The target is a MarR family transcriptional regulator from Sphingomonas, and the design is a helical minibinder of 90 residues.

Target sequence: MIVMTLTIHKEADRVSFWHDRVSQALQGDLERRFATFGVTPSQYRLLAALARCDADTVRGLAFSLRLDGAAVTRLADRLQAKGLMVRAPDPTDGRSVRLSLSEAGADLVPLLDAEASAHERAWFGSLSFAELRQYKLTLAKLLQRAGDGPDEVWLRRELY

Starting binder sequence: PSIFGQVRPEIEGFSPEQMRELAERLLGKVPPAQRELIEAFLRELSEAERAGSSGEEAIRKLFRALIAALGVAMPDKRGEILEEVERVRR

Here is the predicted structure of the unmutated complex.
Amino acid sequence: MIVMTLTIHKEADRVSFWHDRVSQALQGDLERRFATFGVTPSQYRLLAALARCDADTVRGLAFSLRLDGAAVTRLADRLQAKGLMVRAPDPTDGRSVRLSLSEAGADLVPLLDAEASAHERAWFGSLSFAELRQYKLTLAKLLQRAGDGPDEVWLRRELY
Amino acid sequence: PSIFGQVRPEIEGFSPEQMRELAERLLGKVPPAQRELIEAFLRELSEAERAGSSGEEAIRKLFRALIAALGVAMPDKRGEILEEVERVRR
């Protein structure tokens, strides 16, 4: 029952192969940049969401970040252990917990934001407007196939 | 209490000279990646000094961010960082 070696597709003939190569390169570079500051890209996303005041509960952050609640909880545990985030009881509901940046977290986020911006410029800053527009349209089509595409308002703002 | 709670009050009053002294003391104690962070801070500090006092709050924020980053990236060196802060504070 083993015939896997007889199913032949040249790896380089697949668009998904090149997509995966680019995705891995982007992610790896972002990981290296943030490792200098002692955080991961996922940890940065949580810190940045707290800095923007997108949400302050596990449920709200899970929605904003498109993660499940368990993943947010694990990130929060790591950030609290690093001293970058704190948990406090909700003063209006003692059973609820609010998440917020510590002072150290608030101090660090602007540097992480600058690093994320430098990463964005390094990878996409040399593309023409037309190249970037077409790339965004192509990504949006793929995300719609998965039921996770950007809404129409975002597309108008980012493309026109 | 975390190292940040111990360090932050002590560094709030640092002069540019104290910020520079702490940064320079730490250069010899950190791996290459964190050395680059310190060197970037020293460049920003020099630029702020040439521009006069208009960048004072920005450089203070950058200094606090540097100390936070070093403490997070090198948890095993937090005691050394605190010792160097104490030495410069005097």

The target's site combines nonpolar helix residues (Phe37, Ala104, Leu108, Leu111), the acidic Glu103 and Asp107, and loop residues including Gly38 and Leu84. All structures and binding changes here are computed predictions, not measurements.

The first step is Ala68→Val, in binder helix 4, where alanine only grazes the target's Ala104. Does this replacement raise, lower or preserve binding?

Result: It raises predicted binding greatly, and this design becomes the current lead. Valine rests against the target's Ala104 and Leu108, probably filling nonpolar space that alanine leaves open. The gain comes although binder residues Phe4, Leu62 and Val72 lose contact with the target's Gly83, Leu111 and Lys82, respectively.

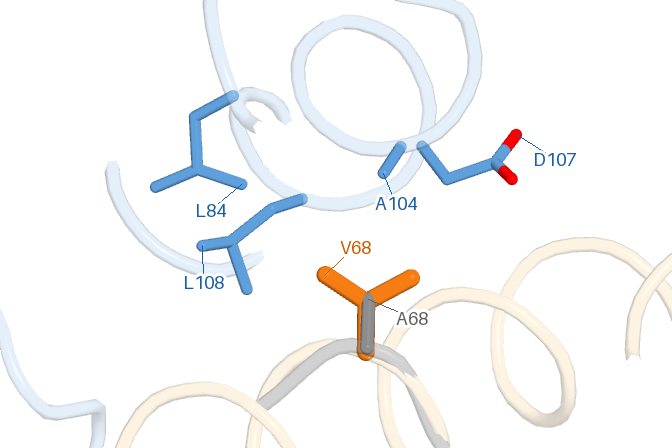
Ala68→Val, with the old side chain gray, the new one orange, and the target's Leu84, Ala104, Asp107 and Leu108 blue. Each close-up shows one of several predicted models, with close polar atoms joined by dashes; the description keeps to bonds found in a majority of the models.

Further along helix 4, the binder's Ala73 lies against the target's Phe37. Would you regret ordering Ala73→Trp?

Result: Probably, since predicted binding gets far worse, and alanine stays. No reliable bound arrangement emerges, so there are no new contacts to inspect. Tryptophan may be too bulky to fit beside Phe37.

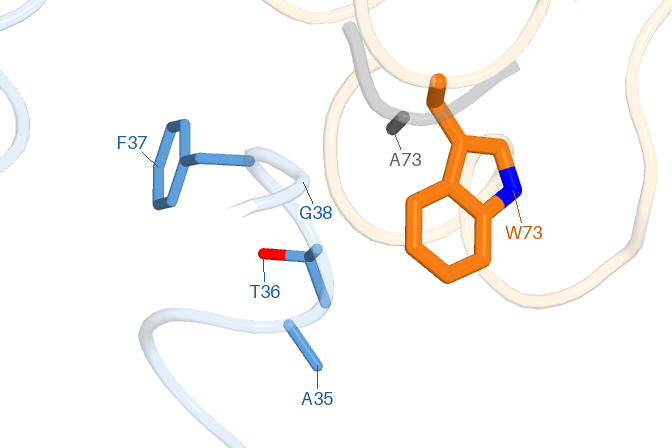
Ala73→Trp beside the target's Ala35, Thr36, Phe37 and Gly38.

Imagine a binder that differs from the current lead only by Ala73→Asn, at that same contact with the target's Phe37. How would its affinity compare?

Result: Its predicted affinity is far lower, and the replacement is dropped. Again the complex cannot be modelled with confidence. Asparagine is much smaller than tryptophan, so perhaps even modest growth is too much, though its polarity could also count against it.

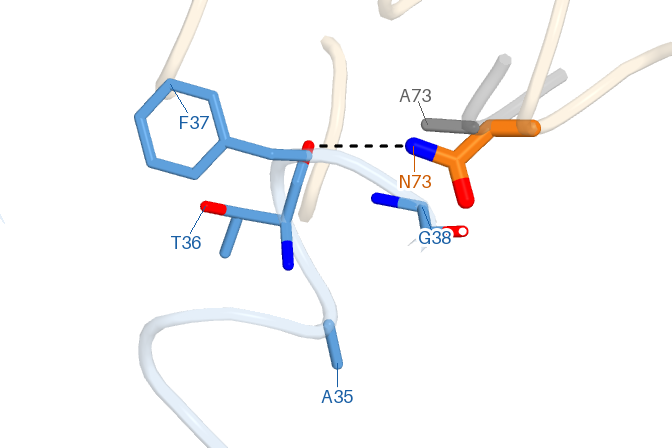
Ala73→Asn with the target's Phe37 and its neighbours.

In binder helix 1, Phe4 leans on the target's Ala104. What is Phe4→Met likely to do to binding?

Result: It is predicted to diminish it, so phenylalanine stays. Methionine only skims Ala104, and renewed contact between the binder's Leu62 and the target's Leu111 does not make up the difference. A flat, rigid ring may cover this surface better than a flexible chain.

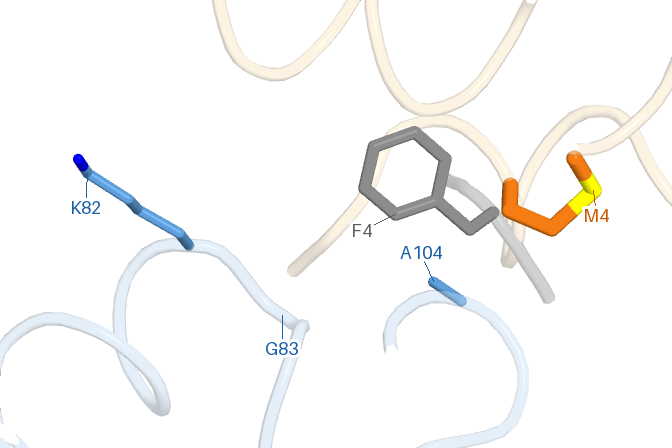
Phe4→Met near the target's Lys82, Gly83 and Ala104.

Back in helix 4, the binder's Ala65 sits against the target's Leu111. Would you expect Ala65→Gly to destabilise the complex?

Result: No, the complex is predicted to be stabilised, and Gly65 joins Val68 in the current lead. Glycine lightly brushes the target's Asp107, Leu108 and Leu111, while the binder's Leu62 regains its contact with Leu111. Glycine usually costs a helix some stability, but losing the methyl group may let this one settle more snugly against the target.

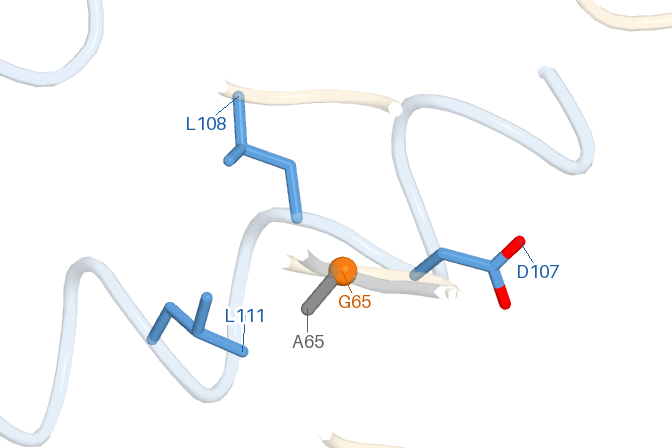
Ala65→Gly facing the target's Asp107, Leu108 and Leu111.

Now consider Ala73→Leu, replacing the binder alanine that meets the target's Phe37. Is it worth making?

Result: Probably not; binding is predicted to fall sharply, and the current lead stands. The binder has no dependable placement on the target. Aromatic, polar and aliphatic replacements all fare badly here, which points to size as the shared problem.

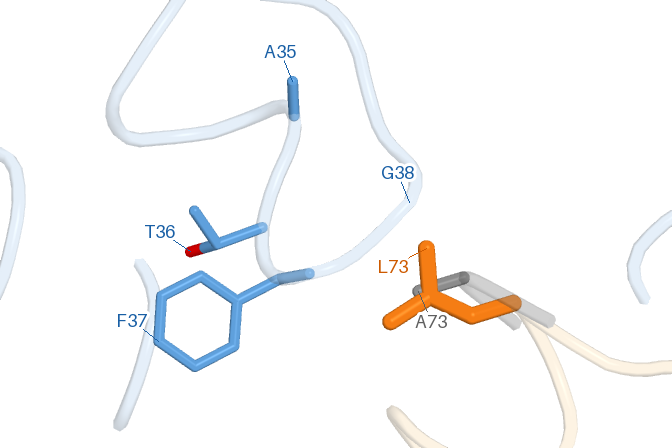
Ala73→Leu next to the target's Thr36, Phe37 and Gly38.

Arg89, in binder helix 5, makes no lasting contact with the target. Does Arg89→Ala raise, lower or preserve binding?

Result: It roughly preserves predicted binding and is not carried forward. Alanine finds no partner either, presumably because the position lies away from the interface.

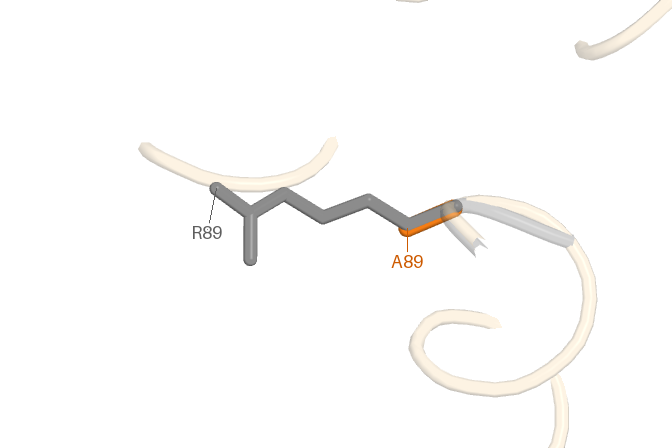
Arg89→Ala, with no target residue close enough to draw.

Glu17, in binder helix 2, also lacks a consistent partner on the target. Would Glu17→Ala be an order to regret?

Result: Not really; computed binding is about the same, and the current lead keeps glutamate. Alanine does not engage the target, and the lost charge appears to matter little to the interface.

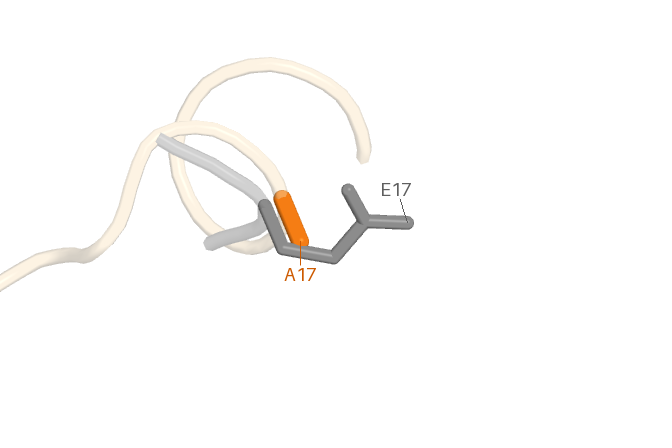
Glu17→Ala, with no target residue near enough to show.

The binder's Val72, in helix 4, nestles against the target's loop residues Gly38 and Leu84. If Val72→Leu were the only change to the current lead, how would affinity compare?

Result: Modelled affinity is lower, so valine stays. Leucine keeps those contacts and also reaches the target's Lys82. Touching more need not mean fitting better: the longer side chain may sit awkwardly in a space suited to valine.

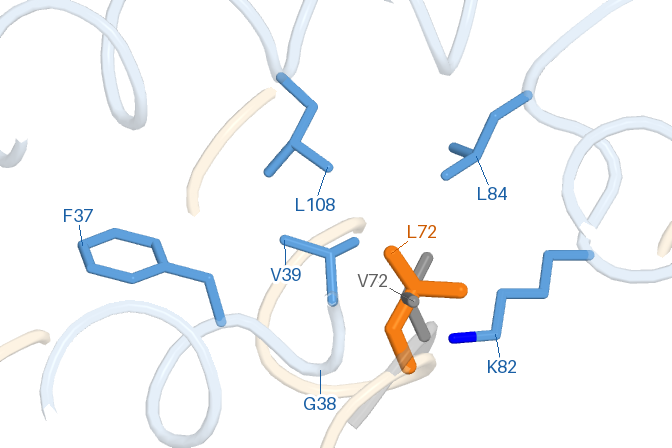
Val72→Leu among target residues including Gly38, Lys82 and Leu84.

The next step changes the same binder valine, again at the target's Gly38 and Leu84. What is Val72→Met likely to do to binding?

Result: It is expected to diminish it greatly, and it is set aside. Methionine meets the target's Gly38, Lys82 and Leu84 just as leucine does, so the contacts do not explain the larger loss. The cost of holding a more flexible chain still may contribute.

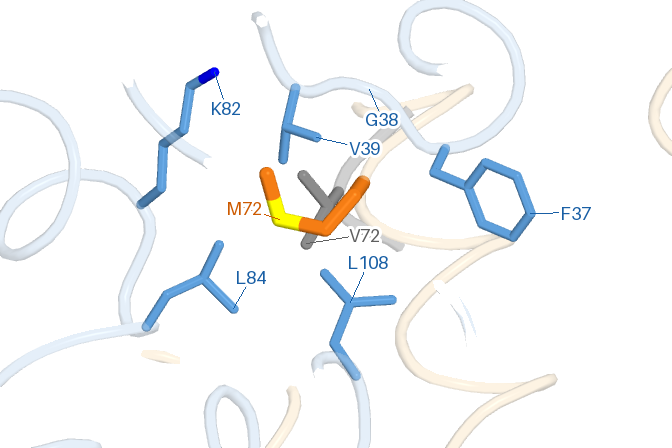
Val72→Met with the target's Gly38, Lys82, Leu84 and nearby residues.

Val72→Ser puts a small polar group where the binder's valine meets the target's Gly38 and Leu84. Would you expect it to destabilise the complex?

Result: Yes, the complex is predicted to be much less stable, and valine remains. Serine hydrogen bonds to the backbone of the target's Phe37 and Gly38, and the binder's Phe4 gains contact with Leu84. These additions probably cannot repay the loss of valine's nonpolar packing, since polar groups must give up bonds to water to pair with each other.

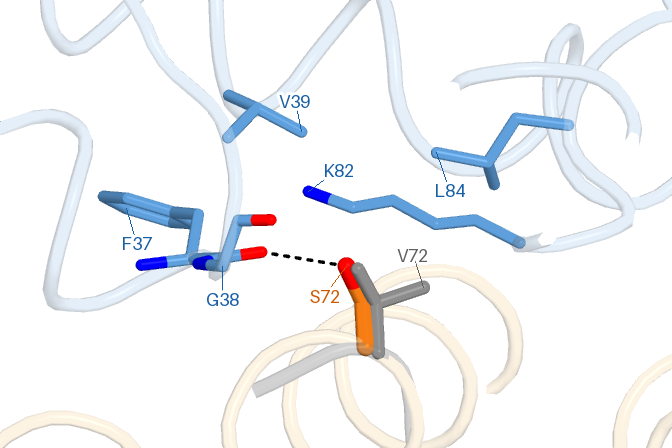
Val72→Ser near the target's Phe37, Gly38 and Leu84.

Leu66, in binder helix 4, makes only glancing contact with the target's Leu111. Is Leu66→Val worth it?

Result: Not for binding, where little change is expected, so leucine is kept. Valine brushes Leu111 just as lightly, suggesting that this position lies at the fringe of the interface.

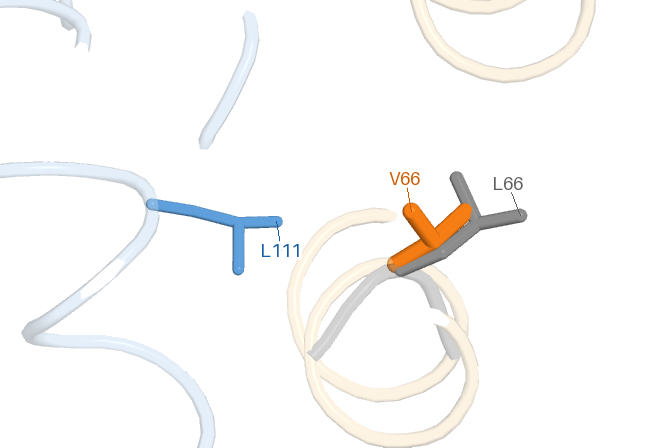
Leu66→Val beside the target's Leu111.

In helix 1, the binder's Arg8 lies along the target's Glu103 and forms salt bridges with it and Asp107. Does Arg8→Asp raise, lower or preserve binding?

Result: It lowers predicted binding, and arginine stays. Aspartate brings a negative charge close to those acidic residues, probably turning attraction into repulsion. The binder's Phe4 also loses its hold on the target's Ala104.

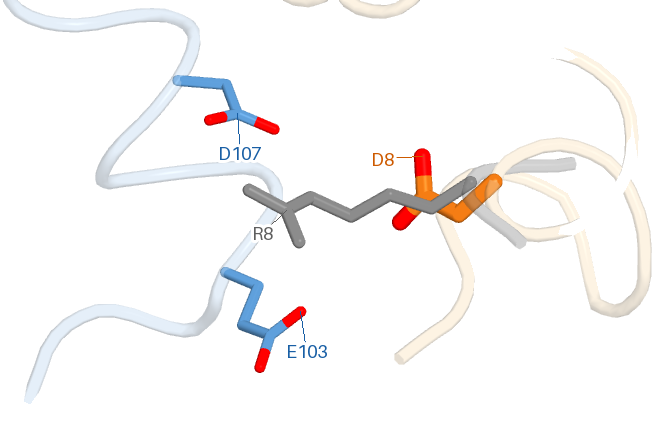
Arg8→Asp opposite the target's Glu103 and Asp107.

Nearby in helix 1, the binder's Glu10 has no persistent contact with the target. Would you regret ordering Glu10→Ala?

Result: Not really; predicted binding is essentially unchanged, and the replacement is not adopted. Alanine likewise has no regular partner. Charge on this helix seems to matter where it meets the target, as at position 8.

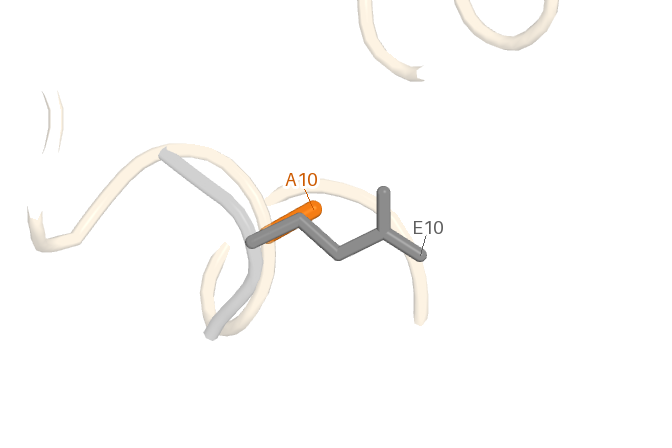
Glu10→Ala, with no target residue within drawing distance.

Picture the current lead with Val68→Ala, which keeps Gly65 but restores the binder's original residue where valine presses on the target's Ala104 and Leu108. How would its affinity compare?

Result: Its predicted affinity is lower, so valine is retained. Alanine only just reaches Ala104 and Leu108, supporting the idea that valine's extra carbons fill useful space, with or without Gly65.

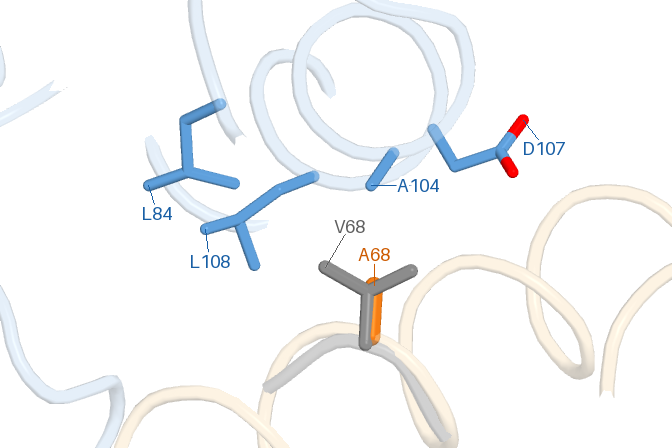
Val68→Ala facing the target's Leu84, Ala104, Asp107 and Leu108.

The best design overall carries Ala68→Val and Ala65→Gly. It is predicted to bind far better than the starting design, and its interface is modelled with confidence.

Final binder sequence: PSIFGQVRPEIEGFSPEQMRELAERLLGKVPPAQRELIEAFLRELSEAERAGSSGEEAIRKLFRGLIVALGVAMPDKRGEILEEVERVRR

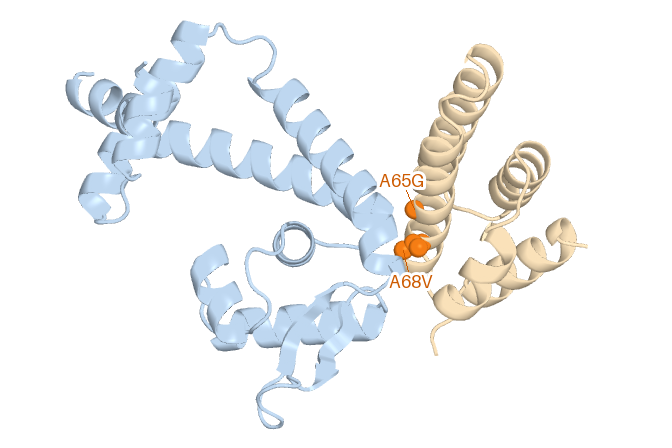
The final complex, with the target pale blue, the binder pale orange, and the replacements Ala65→Gly and Ala68→Val as orange spheres.

Against this target, the predictions favor a closely fitted binder helix 4. Valine suits position 68, against the target's Ala104 and Leu108, and position 72, against Gly38 and Leu84. Very small residues are favored beside them: glycine at 65, near the target's Leu111, and alanine at 73, against Phe37. In helix 1, they favor an aromatic ring at 4 over the target's Ala104 and a positive side chain at 8 facing Glu103 and Asp107.

Other binder residues contribute contacts but remain untested. Gln34 hydrogen bonds to the backbone of the target's Thr36, Leu37 covers Thr36 and Phe37, Leu62 meets Leu111, and Arg64 forms a salt bridge with Asp107.

The replacements tried at binder positions 10, 17, 66 and 89 make little predicted difference. The predictions argue against enlarging Ala73, putting a longer or a small polar side chain at 72, shrinking Val68, trading the ring of Phe4 for methionine, or placing a negative charge at 8.